The surface we covered on sdu1, a DeSI-like protein from Schizosaccharomyces pombe, was a patch of its PPPDE domain made mostly of loops, with a little strand and helix, where acidic and hydrophobic side chains lay close together. Every structure and binding effect I describe was computed rather than measured, and could be mistaken.

Here was the target: MKVYINVYDLMPDSPVNKLAWTLGLGIYHTGLVLEGKEYAFGAHEIPGSTGVFATMPRPPLEGCRWRCSIALPNCTLPKPDVDRILIRLSQEFTGLSYSLLERNCNHFTNAAAIELTGSPIPSFLNRISRIGLAFPTITNALL

And here was the starting antibody Fv: VH: QVQLVQSGAEVKKPGASVKVSCKAFGYTSTMSNFHWVRQAPGQGLEWVGWIKMLFGGTNYAQKFQGRVTMTRDTSISTAYMELSRLRSDDTAVYYCARSYFLQQLFGIWGQGTMVTVSS VL: DIQMTQSPSSVSASVGDRVTIACRASESIYSYLNWYQQRPGKAPQLLIYAASNLYSGVPSRFSGSGSGTDFTLTINSLQPEDFATYYCQQYYSDRRTFGGGTKLEIK

Folding the sequences together gives this model.
Amino acid sequence: MKVYINVYDLMPDSPVNKLAWTLGLGIYHTGLVLEGKEYAFGAHEIPGSTGVFATMPRPPLEGCRWRCSIALPNCTLPKPDVDRILIRLSQEFTGLSYSLLERNCNHFTNAAAIELTGSPIPSFLNRISRIGLAFPTITNALL
Amino acid sequence: QVQLVQSGAEVKKPGASVKVSCKAFGYTSTMSNFHWVRQAPGQGLEWVGWIKMLFGGTNYAQKFQGRVTMTRDTSISTAYMELSRLRSDDTAVYYCARSYFLQQLFGIWGQGTMVTVSS
Amino acid sequence: DIQMTQSPSSVSASVGDRVTIACRASESIYSYLNWYQQRPGKAPQLLIYAASNLYSGVPSRFSGSGSGTDFTLTINSLQPEDFATYYCQQYYSDRRTFGGGTKLEIK
């Protein structure tokens, strides 16, 4: 099964954002595409409910721009095993568990990529959250 | 319990401006977007625009371009809508509603703010 | 902007009746459509999202269907609390638009 991720900008389109993309320092959302569906994790306020959504690839997202698609290795798992992985991750990634720095959309996409293909997503996609964790006082002031 | 609480009713004269606030209580997230929807007496719902809590990007209905400004203060989980050069047909209840960019639905609404524009 | 046309503008019905409300988009919005209920003097409440999915806590007598440009909301076996105004709303475009509303009145 072919697997790829769609990468979206969360920052406004600007010269600063263009520089950030070149340096791998932007703020991104990702979705994992498998079998014609895009799986992505996001926040919401409903208790006990999954934050993982399945849509057609490249859905309309409020204020987000599609950047690129990145191919991952093929998934060689049987469909029942793929479904079990996605169900378990959906139960783990609840909408209330979302945290911009500690458990964001890219953490889900990375976990799914590893379990489905054996390969992580490119590390720059979540680099800014790791930088934010290293400087929590400044990051909390900016958020 | 998530709740959106709006500022109180306003009475304005034509040509003035009004600024309505919408404060979120309970669960909040910087990944949320706030929408403003108005309803004139006896009329339907009309979307005004949205603002992202993350970085403050906005999108306005074409009808309101140049007259509406949306802002937010993430430290107090509050969104604002300012409408300028008011006229009598801006008399309406103004609602805020919250969405998330992956699930673009208005599950939580404020109580509404009546804005009356009269001479 | 995408225009949303609701029909009828009002309907009279009795408790226990089945009612169907139509919503038409001026261009394809795929299934990116929500339905809201508004009782008099209250804020709107979400009923249906993505054309056909019931929102949490919404009774199963409500159902939505359609894709592309033509959508319907169906209420089976009307209850007294269902007498309200119903709005469709597209979210395919960043600039949201609502239908004109359908007022459901007791006969």
């Amino acid at each position: 099964m072919k697997v790829y991720i769609n990468v979206y900008d969360l920052m406004p389109d600007s010269p600063v954002n263009k520089l950030a993309w070149t340096l791998g320092l932007g703020i991104y959302h990702t979705g994992l595409v498998l079998e014609g569906k895009e799986y992505a994790f996001g926040a919401h306020e409903i208790p006990g409910s999954t934050g993982v959504f399945a849509t057609m690839p490249r859905p309309p997202l409020e204020g987000c721009r599609w950047r690129c698609s990145i191919a991952l290795p093929n998934c060689t798992l049987p469909k029942p095993d793929v479904d079990r992985i996605l169900i378990r991750l959906s139960q783990e990634f609840t909408g209330l568990s979302y945290s911009l720095l500690e458990r964001n959309c890219n953490h889900f996409t990375n976990a799914a990529a590893i379990e489905l293909t054996g390969s992580p997503i490119p590390s720059f996609l979540n680099r800014i959250s790791r930088i934010g964790l290293a400087f929590p006082t400044i990051t909390n002031a900016l958020l | 319990q998530v709740q959106l609480v709006q500022s109180g009713a306003e009475v304005k004269k034509p040509g003035a401006s009004v600024k309505v606030s919408c404060k979120a209580f309970g669960y909040t997230s910087t990944m949320s977007n706030f929408h403003w929807v108005r309803q004139a007496p006896g009329q339907g719902l009309e979307w005004v625009g949205w603002i992202k809590m993350l970085f403050g990007g906005t999108n306005y209905a074409q009808k309101f371009q140049g007259r509406v400004t949306m802002t937010r203060d993430t430290s107090i989980s509050t969104a604002y809508m300012e409408l300028s050069r008011l006229r009598s047909d801006d008399t309406a209840v103004y609602y805020c509603a919250r969405s998330y960019f992956l699930q673009q639905l208005f599950g939580i609404w404020g109580q509404g703010t009546m804005v009356t524009v009269s001479s | 902007d995408i225009q949303m046309t609701q029909s009828p503008s009002s309907v009279s019905a009795s408790v226990g009746d089945r009612v169907t409300i139509a919503c038409r988009a001026s261009e394809s919005i795929y299934s990116y459509l929500n339905w809201y209920q508004q009782r008099p003097g209250k804020a709107p409440q979400l009923l249906i999202y993505a054309a056909s999915n019931l929102y949490s806590g919404v009774p199963s007598r409500f159902s939505g269907s359609g894709s592309g440009t033509d959508f319907t909301l169906t209420i089976n076996s009307l209850q007294p609390e269902d007498f309200a105004t119903y709005y469709c709303q597209q979210y395919y475009s960043d600039r949201r638009t609502f239908g004109g509303g359908t007022k459901l009145e007791i006969k």

I numbered residues sequentially along each chain, without an antibody scheme. Each candidate was built on the best design so far, which I'll call the baseline.

## Candidate 1

Summary for heavy-chain Q103E/light-chain D94L: a large predicted setback. Heavy-chain Q103, in CDR-H3, had rested on target F53, while light-chain D94, in CDR-L3, grazed the target's L61–G63 loop. The mutant could not be placed reliably on the target. A charge beside F53 may have been costly, but I couldn't separate the two mutations.

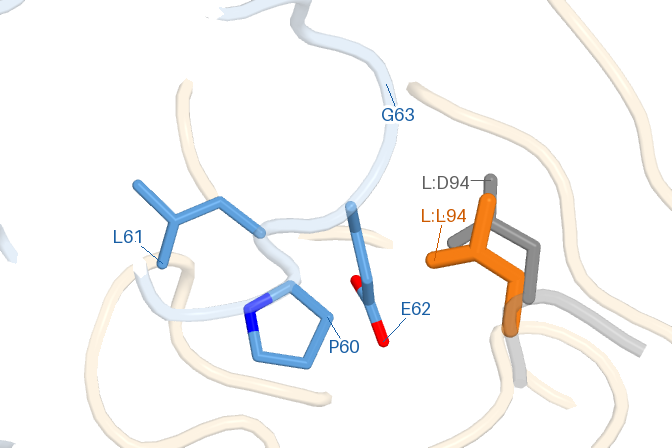
Light-chain D94L beside target P60, L61, E62 and G63, with the old side chain gray, the new one orange and target residues blue. In every panel, a dashed line is a polar contact in that particular model; the description keeps to bonds found in a majority of the models.

## Candidate 2

I'd call heavy-chain G57Q/F101L a predicted winner for binding. In CDR-H2, glycine had made no steady contact, whereas glutamine reached target P12 and hydrogen-bonded to the G63 backbone. In CDR-H3, leucine kept phenylalanine's contacts with target H29, L61 and C64, giving up L10 and E62. Either added reach or an easier fit might explain the gain. Both mutations entered the baseline.

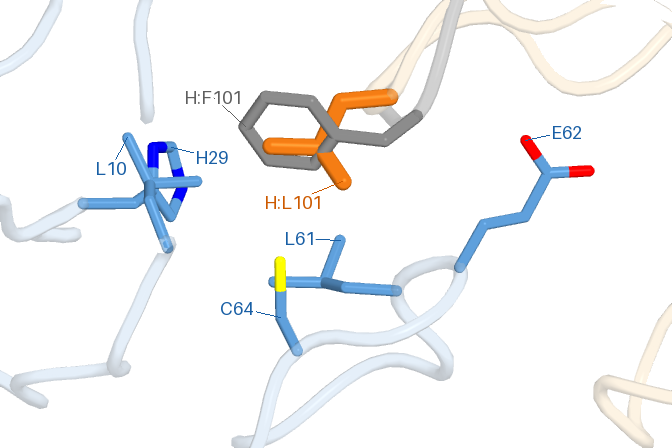
Heavy-chain F101L among target L10, H29, L61, E62 and C64.

## Candidate 3

Against that baseline, heavy-chain S29N/N33T was predicted to be better. In CDR-H1, position 29 went from brushing target A43 to brushing Y98 as well. Threonine at 33 kept the hydrogen bond to target E62 and added packing against it, as its hydroxyl and methyl groups allow. That may have helped, though it wasn't tested alone. Both were carried forward.

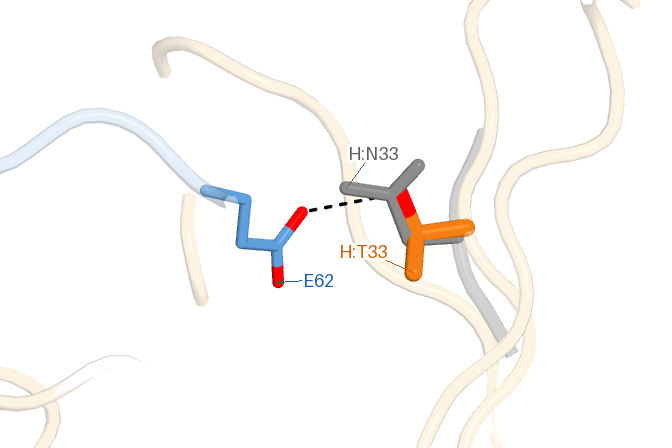
Heavy-chain N33T beside target E62.

## Candidate 4

Summary for heavy-chain Y27H/H35R: a major setback in the prediction. Histidine at 27 kept target L96 but lost tyrosine's contacts with H44 and E45. Arginine at 35 turned a hydrogen bond with target E62 into a salt bridge, while heavy-chain T33 lost its hold on that glutamate. I suspected crowding around the acid, lost aromatic packing, or both.

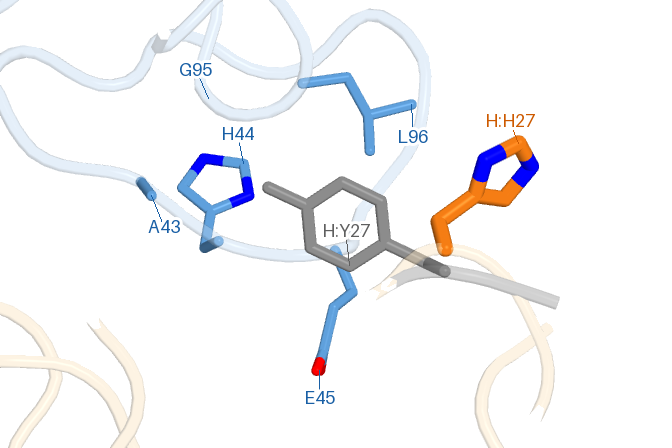
Heavy-chain Y27H with target A43, H44, E45, G95 and L96.

## Candidate 5

I'd call heavy-chain R98V/light-chain R96H a loser for predicted binding, by a wide margin. Heavy-chain R98 had formed a salt bridge with target E45, and valine made no steady contact. Light-chain R96 had bridged to target E62, where histidine offered only a hydrogen bond and packing. Removing positive partners from both acids probably hurt, although heavy-chain Y27 also lost its packing.

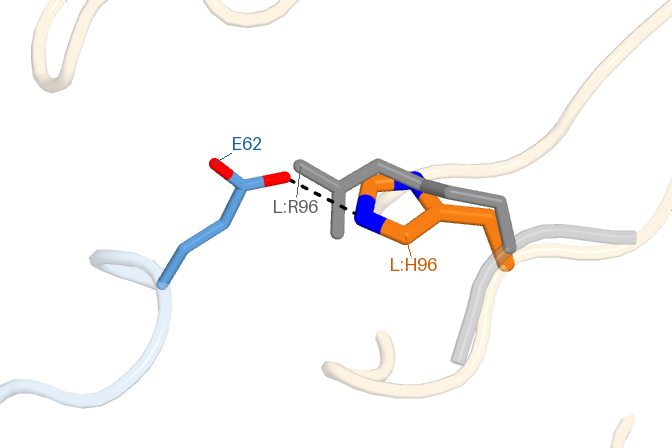
Light-chain R96H next to target E62.

## Candidate 6

Set beside the baseline, heavy-chain L54W/I108R was computed to be equivalent. Leucine had skimmed target L100 and L143, and the larger tryptophan settled against I27 and L100. Arginine replaced packing on target E45 with a salt bridge. Losses elsewhere, including light-chain Y55 against target I46, may have offset these additions. Neither mutation was kept.

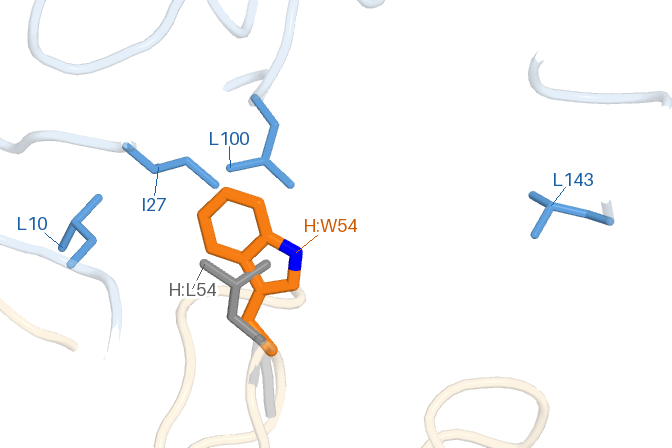
Heavy-chain L54W near target L10, I27, L100 and L143.

## Candidate 7

Summary for heavy-chain Q103A/L105Y: a slight predicted improvement. In CDR-H3, alanine retained glutamine's contact with target F53 but let go of H44. Tyrosine lightly touched target H44 and I46, where leucine had made no steady contact. A small nonpolar group seemed sufficient beside F53, though the credit belonged to the pair, which joined the baseline.

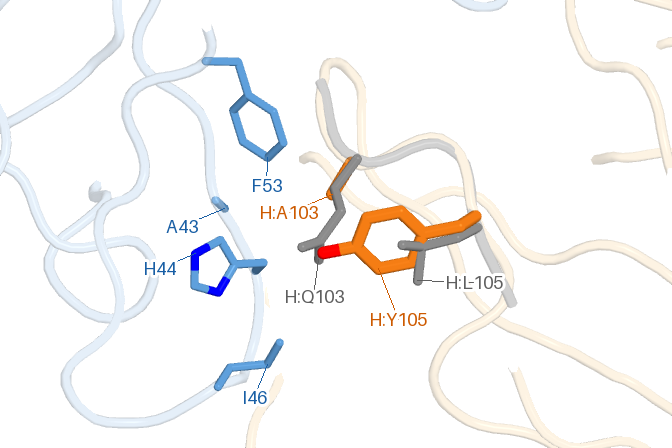
Heavy-chain Q103A/L105Y with target A43, H44, I46 and F53.

## Candidate 8

I'd call heavy-chain T30L/light-chain Y55F neutral for modelled binding. Threonine had grazed target L100, and leucine lay against L143 instead. In CDR-L2, phenylalanine met target I46 just as tyrosine had, suggesting that this contact didn't need the hydroxyl. The baseline stood.

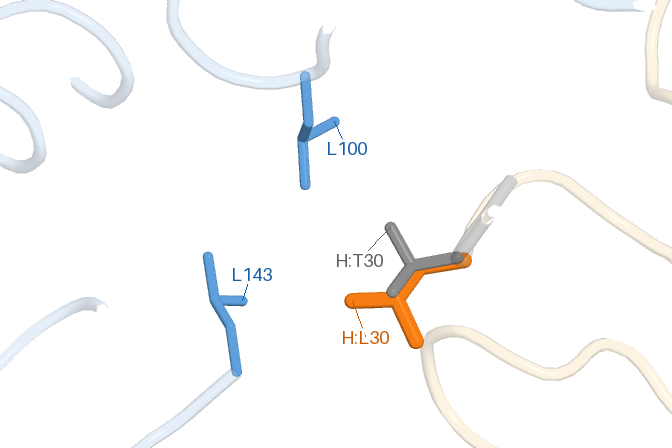
Heavy-chain T30L near target L100 and L143.

## Candidate 9

Compared with the baseline, heavy-chain Y27F/K52R came out about level in the prediction. Phenylalanine preserved tyrosine's packing against target E45 and L96. Arginine kept lysine's hydrogen bond to the target E62 backbone and added packing and a salt bridge. However, heavy-chain R98 lost its bridge to target E45, perhaps cancelling the benefit. We kept neither.

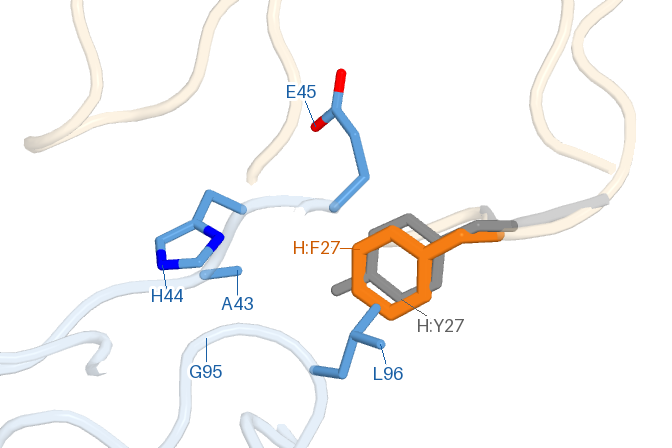
Heavy-chain Y27F with target A43, H44, E45, G95 and L96.

## Candidate 10

Summary for heavy-chain A103P/light-chain Y55H: a neutral change, as computed. Proline sat against target F53 as alanine had, while histidine only brushed target I46, where tyrosine had packed. Heavy-chain Y100 lost target E45, but heavy-chain Y27 regained target H44. The contacts seemed to shuffle without net gain, and the baseline stayed.

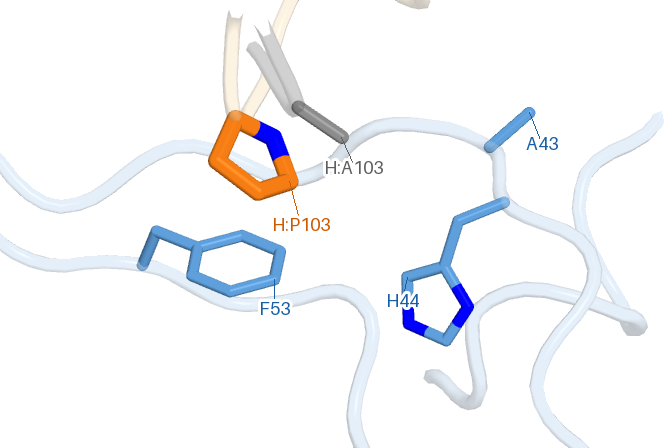
Heavy-chain A103P beside target A43, H44 and F53.

## Candidate 11

I'd call heavy-chain A103P/light-chain Y55F neutral for predicted binding. Proline again met target F53, and this time the light-chain ring stayed against target I46. Since histidine and phenylalanine fared alike alongside the same proline, I inferred that close packing there mattered little. This pair was also set aside.

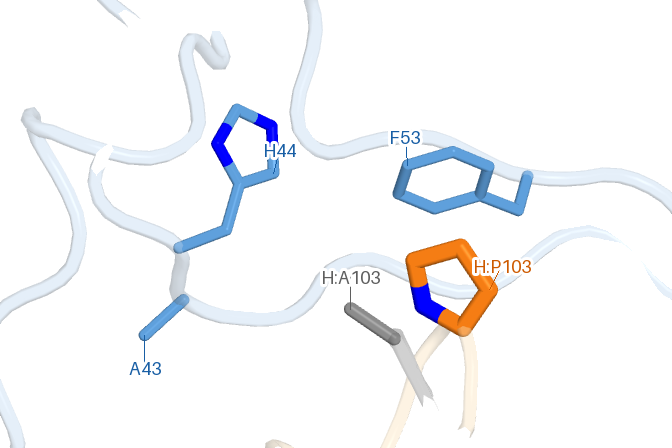
Heavy-chain A103P in this candidate, with target A43, H44 and F53.

## Candidate 12

Against the baseline, heavy-chain L101H/light-chain Y92V was predicted to be equivalent. Leucine had touched target H29 and L61; histidine hydrogen-bonded to H29 and lay against it and Y98. In CDR-L3, valine barely reached target P60, which tyrosine had covered. A polar gain may have balanced a packing loss, and neither mutation went forward.

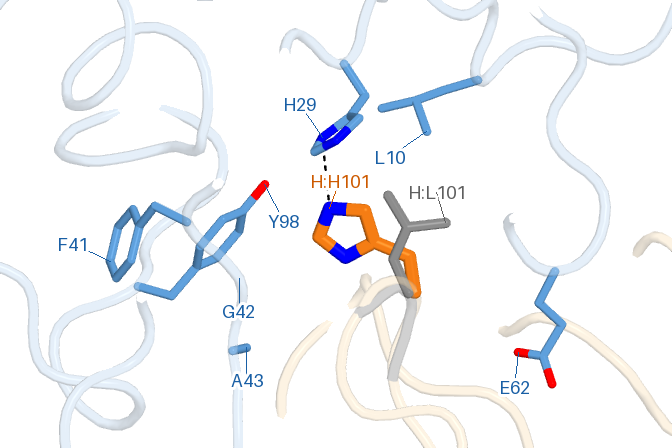
Heavy-chain L101H among target L10, H29, F41, G42, A43, E62 and Y98.

## Candidate 13

Summary for heavy-chain F55V/light-chain Y91I: no real change in expected binding. Phenylalanine had spanned target L10, M11, P12, I27 and L143, and valine held only M11 and P12. Isoleucine lost tyrosine's faint touch on target P60. The contacts didn't explain why this cost so little. The baseline remained.

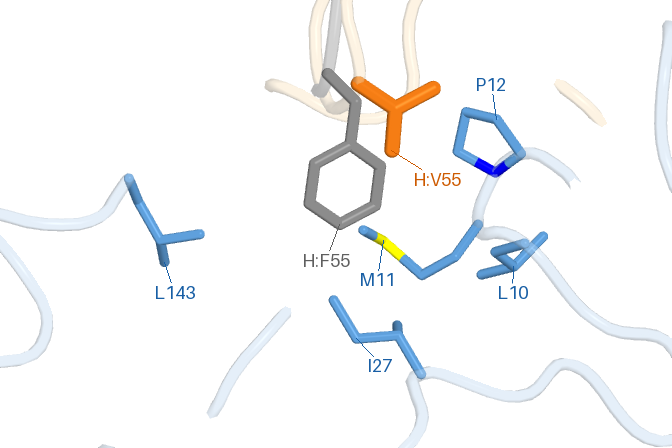
Heavy-chain F55V with target L10, M11, P12, I27 and L143.

## Candidate 14

I'd call heavy-chain T33R/light-chain D94L a predicted loser for binding. Where threonine had hydrogen-bonded to target E62, arginine made a salt bridge and a backbone hydrogen bond, but heavy-chain W50 and K52 lost their contacts with that residue. Leucine couldn't make aspartate's hydrogen bond to the target G63 backbone. Crowding or the missing bond could have been responsible; light-chain D94L appeared in two setbacks, but never alone.

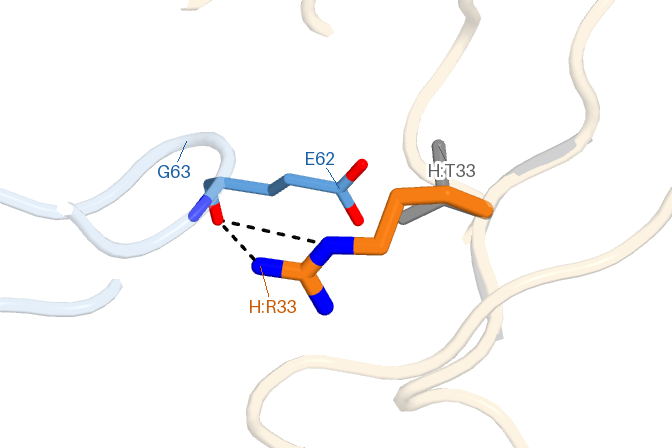
Heavy-chain T33R beside target E62 and G63.

## Candidate 15

Relative to the baseline, heavy-chain Q57K/G107S was modelled as about the same. Lysine traded packing on target P12 for a hydrogen bond to the G63 backbone. Serine hydrogen-bonded to target E45, which glycine had only skimmed. The new polar contacts brought no evident advantage, so neither mutation stayed.

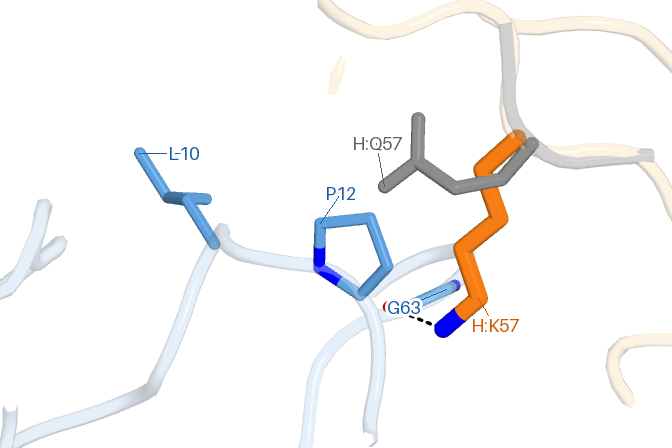
Heavy-chain Q57K near target L10, P12 and G63.

## What the predictions favored

The best design overall was candidate 7, carrying heavy-chain S29N/N33T/G57Q/F101L/Q103A/L105Y. It was predicted to be far better than the start, with a confidently modelled interface.

Here was its sequence: VH: QVQLVQSGAEVKKPGASVKVSCKAFGYTNTMSTFHWVRQAPGQGLEWVGWIKMLFGQTNYAQKFQGRVTMTRDTSISTAYMELSRLRSDDTAVYYCARSYLLAQYFGIWGQGTMVTVSS VL: DIQMTQSPSSVSASVGDRVTIACRASESIYSYLNWYQQRPGKAPQLLIYAASNLYSGVPSRFSGSGSGTDFTLTINSLQPEDFATYYCQQYYSDRRTFGGGTKLEIK

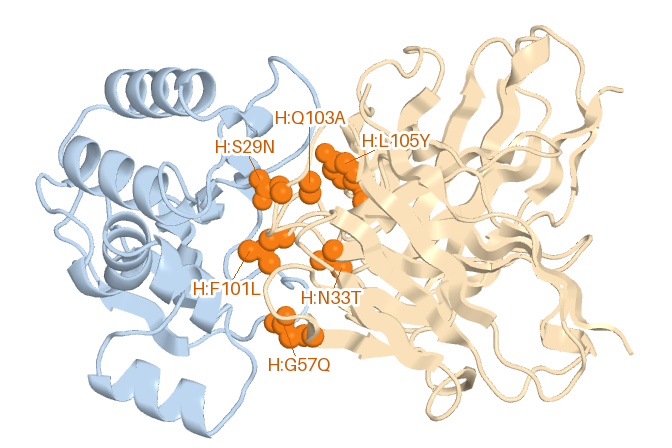
The whole final complex, with the target pale blue, the binder pale orange and side chains that differ from the start as orange spheres.

So what did this target want? The predictions favored well-fitted partners for two acids. Target E62 took hydrogen bonds from heavy-chain T33, H35 and S99 and a salt bridge from light-chain R96. Target E45 paired with heavy-chain R98 and Y100, with tyrosine or phenylalanine at heavy-chain 27 alongside.

They also favored compact nonpolar side chains at heavy-chain 101 to 103, against the target's strand residues around H29 and F53, although histidine at 101 was tolerated. Heavy-chain 30, 54 and 55 and light-chain 55 looked more forgiving.

Because mutations came in pairs, my cautions remained inferences. The predictions argued against an acid at heavy-chain 103, leucine at light-chain 94, and removing the arginines at heavy-chain 98 and light-chain 96 together. They also argued against arginine at heavy-chain 33 or 35, where smaller hydrogen-bonding side chains fared better beside target E62 than a bulky new salt bridge.